# Nanobody variants against a bacterial DOPA 4,5-dioxygenase-related protein

An arginine in a surface loop marks the site addressed here on a bacterial DOPA 4,5-dioxygenase-related protein. The starting nanobody lays CDR3 along this loop, while CDR1 and CDR2 cover the neighbouring strands. All structures and binding outcomes described here are computed predictions, and none comes from an experiment.

Target sequence: MIKADDTPASVRPSAEKGTPTSMQDIHGYHAHIYFNAQTLDQARALCEAATEKFAVQMGRVHQKLVGPHPDWSCQLAFGHELLADVTLWLALNRDGLVVFLHPLTGNELRDHTDHAIWMGEVRPLDLSALTC

Starting nanobody: QWQLVESGGGLVQAGGSLRLSCTASGFLISLNDIGWYRQTAGNEREWVAFIQTSGRTDYADSVKGRFTISRDNAKNTVYLQMNSLKPEDTAVYYCATVDLLDDGGPYYWGQGTPVTVSS

In silico complex, binder last:
């Protein structure tokens, strides 16, 4: 339970918790490919293959923990038009790597929690990185 | 290929305003964290402002309250509205894609647009 701040619940606007998220709010997607030192070359190759096959944007290949991610990671970013193809291609080609996919809706916390799509296993995120 | 093109710079008197634009081609600004940086002669580029994919913004203390970063996803453009300009704001302004969760800093840069604020 992450209620470390002293702010009472009544200070936070209840409308934010009750405001519906719709598909119209989505302006893109991030897919995070998780890996470690032993699977680094595999993950890099997967992400590079994705950029060759699709018009996805590949981020840095992080060899350290960054943000909320519990493992080393590399981000792929893409729009609505690629969602079906990229998601299915990752499912078929990840070959044991964990993939964390989420939409970009403007609500960063919910995108990483309620809106999360996991391939392989659900991994614990450091959500404190998203509330600052 | 990926390009960022800054525009809107120029000469302005202290107290005046300018709006800088940063238009992306080859990628969508909605999928990226974007930052504005500035550089004076003989110095390293310094961070000015950023906008995250979520829409969250932040500013360097020296510009907070005077500068506003925003974006228009339909035009694939990020803006920097600069108000109450001071001579110390004189610099070449660059936009860049950034990885805000990594110490590595920005990794795609625009060509820059010069801003001169006369006293």
């Amino acid at each position: 339970m992450i209620k470390a701040d002293d702010t009472p619940a009544s200070v936070r606007p209840s409308a934010e918790k009750g405001t519906p998220t719709s598909m119209q709010d989505i302006h893109g997607y991030h897919a995070h490919i998780y890996f470690n030192a032993q699977t680094l070359d595999q993950a890099r190759a997967l992400c590079e293959a994705a950029t060759e096959k699709f018009a996805v944007q590949m981020g840095r290949v992080h060899q350290k923990l960054v943000g909320p991610h519990p493992d080393w990671s590399c981000q792929l970013a893409f729009g609505h038009e690629l969602l079906a193809d990229v998601t299915l291609w990752l499912a078929l080609n990840r070959d044991g790597l964990v993939v964390f996919l989420h939409p970009l809706t403007g609500n960063e916390l919910r995108d990483h929690t309620d809106h999360a799509i996991w391939m392989g296993e659900v991994r614990p995120l450091d959500l404190s990185a998203l509330t600052c | 290929q990926w390009q960022l093109v800054e525009s809107g710079g120029g000469l302005v008197q202290a107290g005046g305003s300018l709006r800088l634009s940063c238009t992306a081609s080859g990628f969508l600004i909605s999928l990226n964290d974007i930052g504005w940086y500035r550089q004076t002669a003989g110095n390293e580029r310094e961070w000015v402002a950023f906008i995250q994919t979520s829409g969250r913004t932040d500013y360097a203390d020296s510009v907070k309250g005077r500068f506003t970063i925003s974006r228009d996803n339909a035009k694939n453009t990020v803006y920097l509205q600069m108000n109450s300009l001071k001579p110390e704001d004189t610099a070449v302004y660059y936009c860049a894609t950034v990885d805000l969760l990594d110490d590595g800093g920005p990794y795609y840069w625009g060509q820059g647009t010069p801003v001169t604020v006369s006293s």

Residues are numbered sequentially along each chain, not by an antibody scheme. Each candidate carries one mutation in the nanobody and is compared with the template, the best design up to that point.

## CDR3 and CDR1 at the loop and strands

The first candidate, p.Pro106Asp in CDR3, is expected to be a weaker binder than the starting design, which remains the template. Pro106 only grazes target Arg60, and the mutant cannot be placed reliably. Although aspartate could in principle pair with arginine, proline may matter more as a restraint on the shape of CDR3.

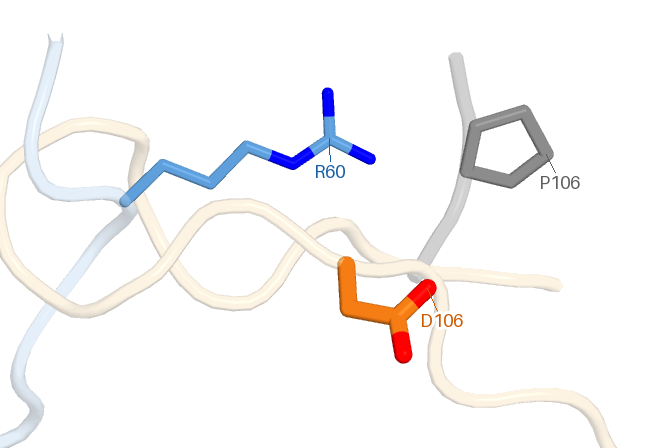
The p.Pro106Asp candidate is laid onto the template's pose, with the old side chain in gray, the new one in orange and target Arg60 in blue. These views use one predicted model apiece and draw its polar contacts as dashes; a bond that most other predictions lack is treated as absent in the text.

In CDR1, p.Leu31Tyr also lowers predicted binding and is dropped. Leu31 nestles against target Gly28, Gln57, Ala77 and Phe78, and its backbone hydrogen-bonds to His30. No dependable pose emerges for tyrosine, whose ring may be too bulky for this patch.

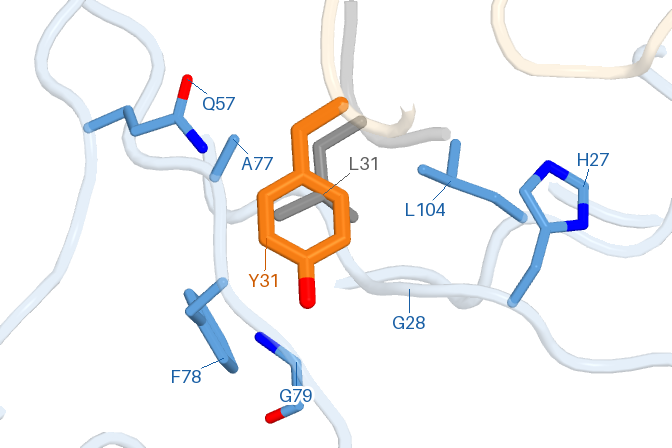
Mutation p.Leu31Tyr is shown with target Gly28, Gln57, Ala77 and Phe78.

With p.Asp103Pro, expected binding is about the same, and the template stands. The salt bridge from Asp103 to target Lys64 disappears, and proline finds no lasting partner. Nanobody Ser30 and Thr53 also lose contacts with target His27, and the Leu31 backbone loses its bond to target His30. The contacts do not explain why these losses are tolerated.

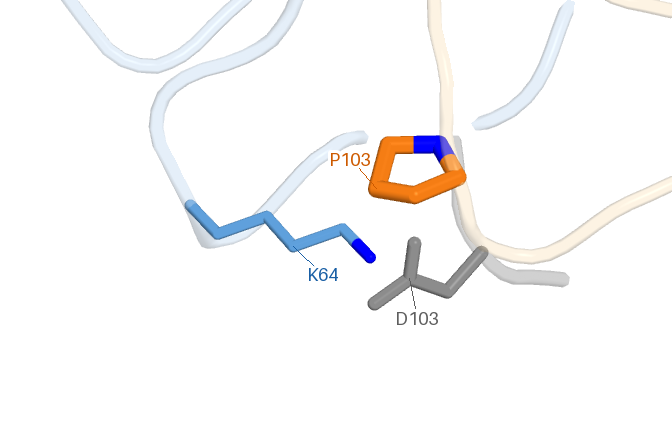
Mutation p.Asp103Pro is shown beside target Lys64.

Candidate p.Leu101Met is predicted to bind about as well as the template and is not adopted. Leu101 rests against target Gly67, whereas the placement of methionine is uncertain. A more flexible hydrophobic side chain appears to offer no advantage.

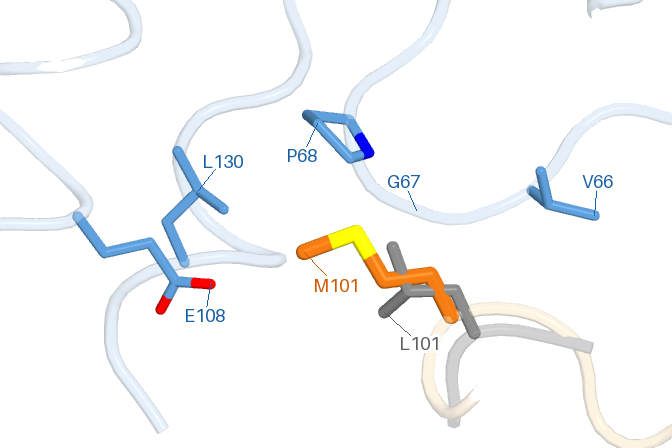
Mutation p.Leu101Met is shown with target Val66, Gly67 and Pro68.

A polar mutation at the same position, p.Leu101Gln, likewise leaves expected binding level, so leucine stays. The model gives no trustworthy pose to show what replaces leucine's contact with target Gly67. The tie suggests that this position need not be hydrophobic.

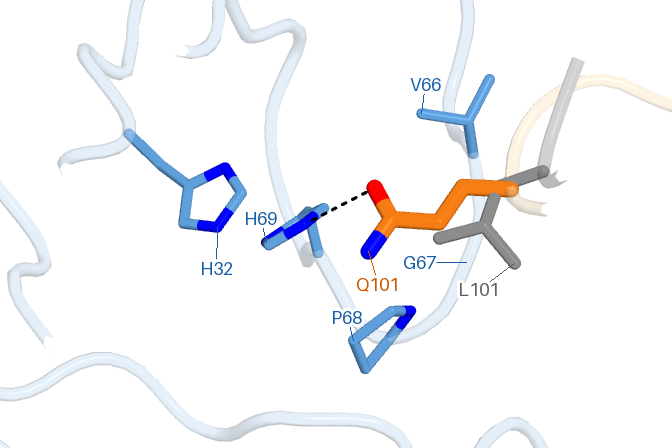
Target His32, Val66, Gly67, Pro68 and His69 are drawn around p.Leu101Gln.

## CDR3 along the target loop from Arg60 to His69

Candidate p.Gly105Arg is expected to be a stronger binder and becomes the template. Gly105 offers only a backbone hydrogen bond to target Arg60. Arginine keeps that bond and lays its side chain against Arg60, despite their like charges.

Elsewhere, nanobody Asp99 gains a salt bridge to Arg60, Tyr107 hydrogen-bonds to the Arg60 backbone, and Leu101 shifts from target Gly67 to Val66. The Leu31 backbone bond to target His30 is lost, as is the contact of Thr53 with target Leu104. The fuller engagement of Arg60 plausibly outweighs both these losses and the repulsion.

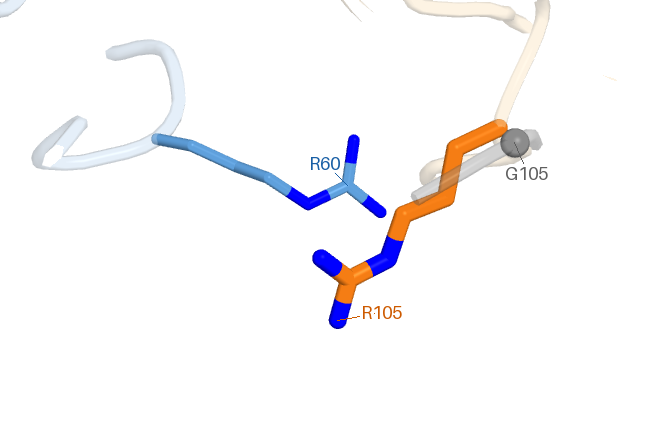
Mutation p.Gly105Arg is shown beside target Arg60.

Introducing p.Leu101Glu gives what is expected to be a far stronger binder, and this mutation is also carried forward. Where leucine touches only target Val66, glutamate lies against Val66 and Gly67, forms a backbone-to-backbone hydrogen bond with Gly67, and hydrogen-bonds to His69. Nanobody Thr53 regains target Leu104, and Asp102 now meets Val66. Glutamate probably suits this loop because its methylene groups provide packing while its carboxylate reaches a histidine that can donate a hydrogen bond.

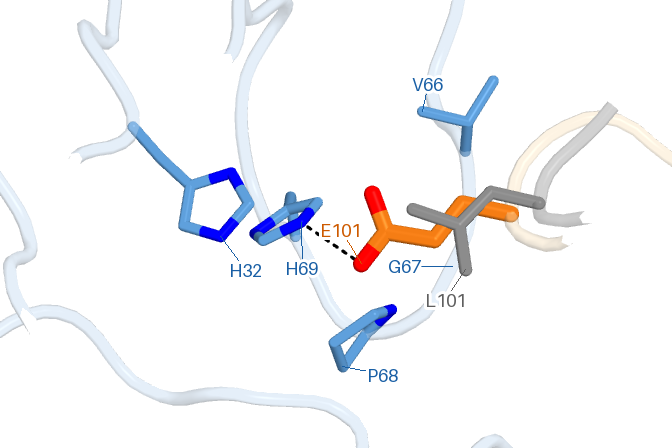
Mutation p.Leu101Glu is shown with target Val66, Gly67, Pro68 and His69.

Predicted binding falls sharply with p.Glu101Ser, and the template keeps glutamate. Serine retains the contact with target Val66 but gives up those with Gly67 and His69. Its hydroxyl presumably sits too close to the backbone to span the gap to the histidine.

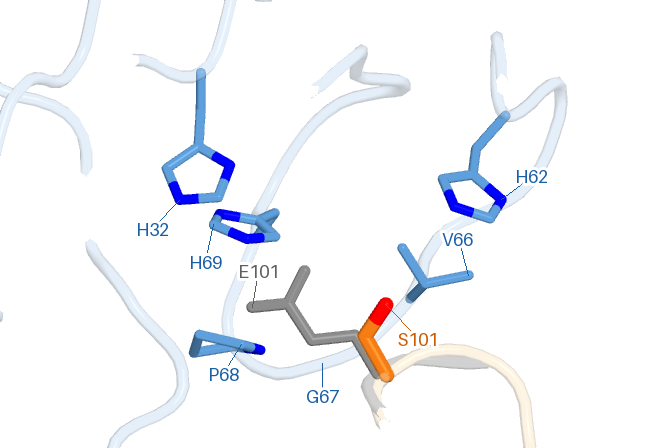
Target His62, Val66, Gly67 and His69 are among the residues drawn around p.Glu101Ser.

The p.Arg105Tyr candidate is expected to be a weaker binder and is set aside. In this template, Arg105 leans on target Arg60 and lies near the positive charge of Lys64 as well. Tyrosine preserves the packing without the repulsion, and nanobody Asp102 gains a salt bridge to Arg60. However, the Pro106 backbone loses a hydrogen bond that it makes to Arg60 in the template. That loss may contribute, and charge alone seems a poor guide here.

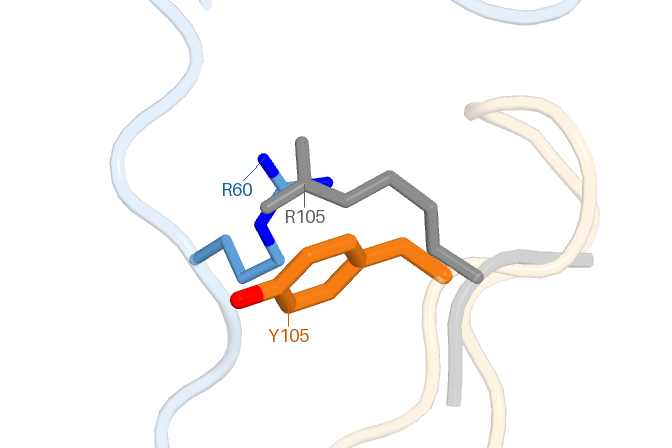
Mutation p.Arg105Tyr is shown next to target Arg60.

A far weaker binder is expected from p.Glu101Asn, so glutamate again remains. Asparagine reproduces the contacts with target Val66 and Gly67, including the backbone hydrogen bond, but lacks the bond to His69. This points to the histidine interaction as central to glutamate's advantage. Because the similarly long glutamine brings no gain on an earlier template, negative charge probably matters along with reach.

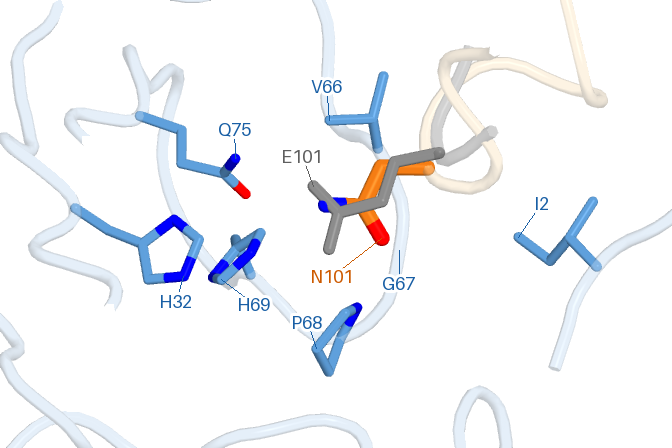
Mutation p.Glu101Asn is shown with target His32, Val66, Gly67 and His69.

## The surfaces around target Gln57 and Lys64

In CDR1, p.Leu28Tyr makes no appreciable difference to predicted binding and is not retained. Leu28 only brushes target Gln57 in this template, and tyrosine makes equally faint contact with Gln57 and Glu81. The position seems too peripheral for a larger ring to help.

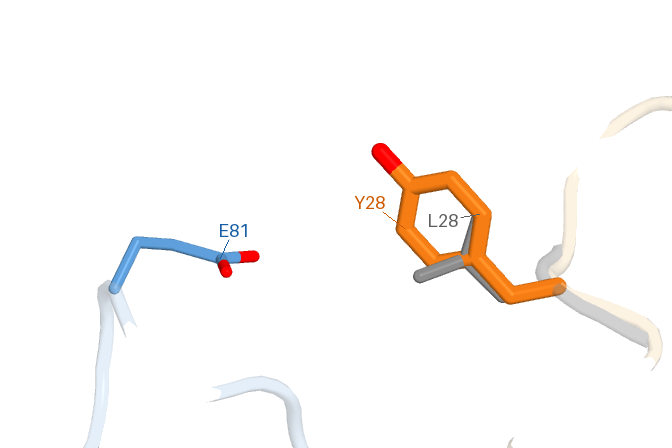
Mutation p.Leu28Tyr is shown with target Glu81.

Candidate p.Asp102Phe, in CDR3, is expected to be a much weaker binder, leaving the template as it is. Asp102 sits against target His62 and Val66 and forms a salt bridge with Lys64. The mutant has no reliable pose, but phenylalanine cannot make that ion pair, and its bulk may also disturb the adjacent Glu101.

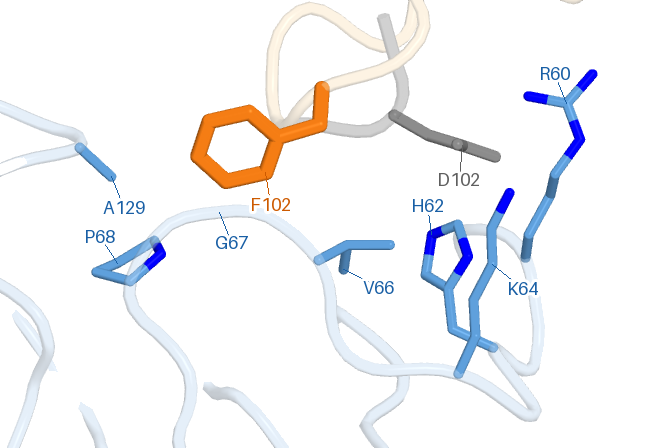
The p.Asp102Phe candidate is laid onto the template's pose, with target Arg60, His62, Lys64 and Val66.

Adding a hydroxyl in CDR1 through p.Phe27Tyr weakens predicted binding, and phenylalanine stays. Tyrosine contacts target Gln57 more fully than Phe27, which only skims it. However, nanobody Leu31 loses its own contact with Gln57, and Tyr107 loses its hydrogen bond to the backbone of target Arg60. The local gain may come at the expense of the wider fit.

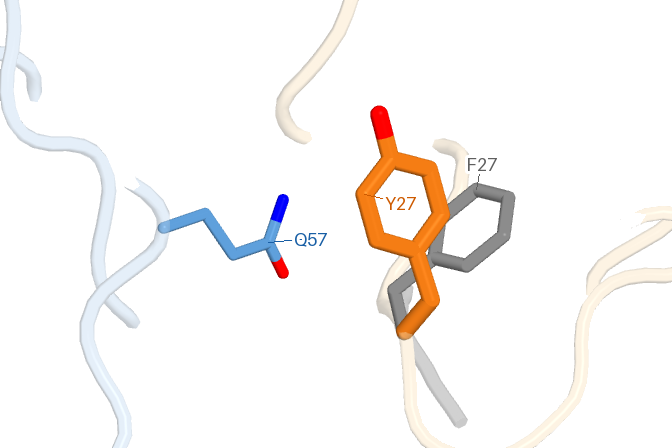
Mutation p.Phe27Tyr is shown beside target Gln57.

With p.Leu31Val, the nanobody is expected to be a stronger binder, and this candidate becomes the template. Valine keeps leucine's contacts with target Gly28 and Ala77, exchanges Gln57 and Phe78 for Leu104, and restores the backbone hydrogen bond to His30. Nanobody Phe27 also settles against Gln57. Together with the tyrosine result at position 31, this suggests that a compact side chain lets the CDR1 backbone sit better on the strands.

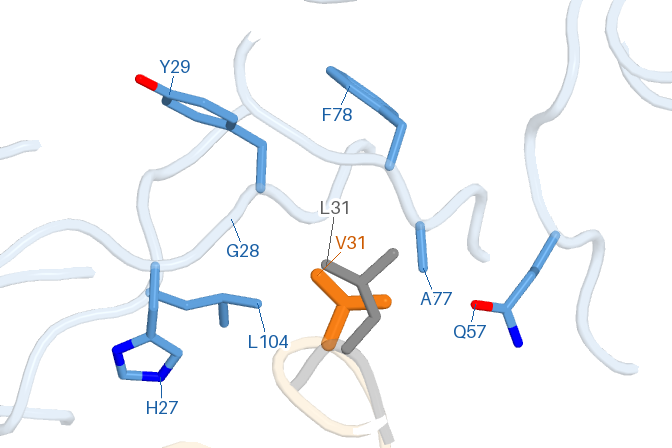
Mutation p.Leu31Val is shown with target Gly28, Gln57, Ala77, Phe78 and Leu104.

For p.Phe27Leu, expected binding is on a par with the template, which is kept. Leucine makes lighter contact with target Gln57 than phenylalanine does, while the backbone of nanobody Leu28 gains a hydrogen bond to that residue. The two changes may offset each other.

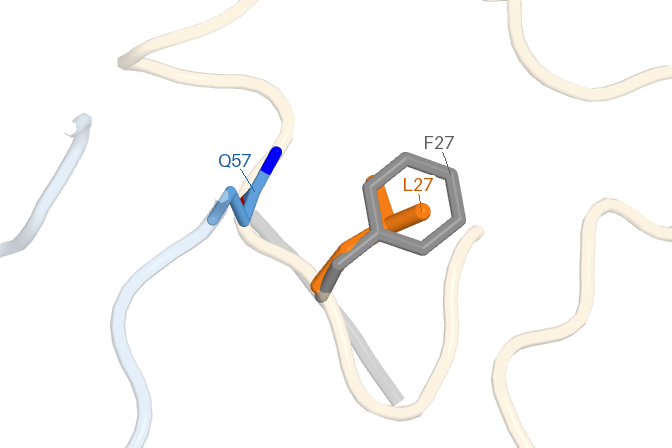
Mutation p.Phe27Leu is shown next to target Gln57.

## The interface as a whole

The best design combines p.Leu31Val, p.Leu101Glu and p.Gly105Arg. It is expected to be a far stronger binder than the starting nanobody, and its interface is modelled with confidence.

Final nanobody: QWQLVESGGGLVQAGGSLRLSCTASGFLISVNDIGWYRQTAGNEREWVAFIQTSGRTDYADSVKGRFTISRDNAKNTVYLQMNSLKPEDTAVYYCATVDLEDDGRPYYWGQGTPVTVSS

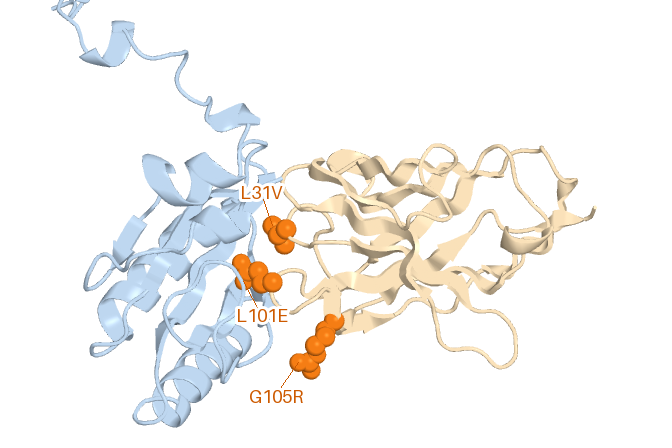
The final complex is shown with the target in pale blue, the nanobody in pale orange and the side chains that differ from the start as orange spheres.

Against this target, the predictions favor acidic CDR3 residues along the loop from Arg60 to His69. The clearest preference is for glutamate at nanobody position 101, long enough to reach target His69. Beside it, Asp102 pairs with target Lys64, and Asp99 engages target Arg60 and His62. Arginine at position 105 and proline at 106 are preferred over the alternatives tried, and they join Tyr107 around Arg60.

On the strands, the predictions favor a compact hydrophobic residue at nanobody position 31 and a nonpolar one, phenylalanine or leucine, at 27. Positions 28 and 103 tolerate the mutations tried. CDR2 supplies further contacts, including a salt bridge from Arg56 to target Glu108, but its preferences are untested. The changes to avoid, by these predictions, are short neutral side chains at 101, phenylalanine at 102, aspartate at 106, and tyrosine at 27, 31 or 105.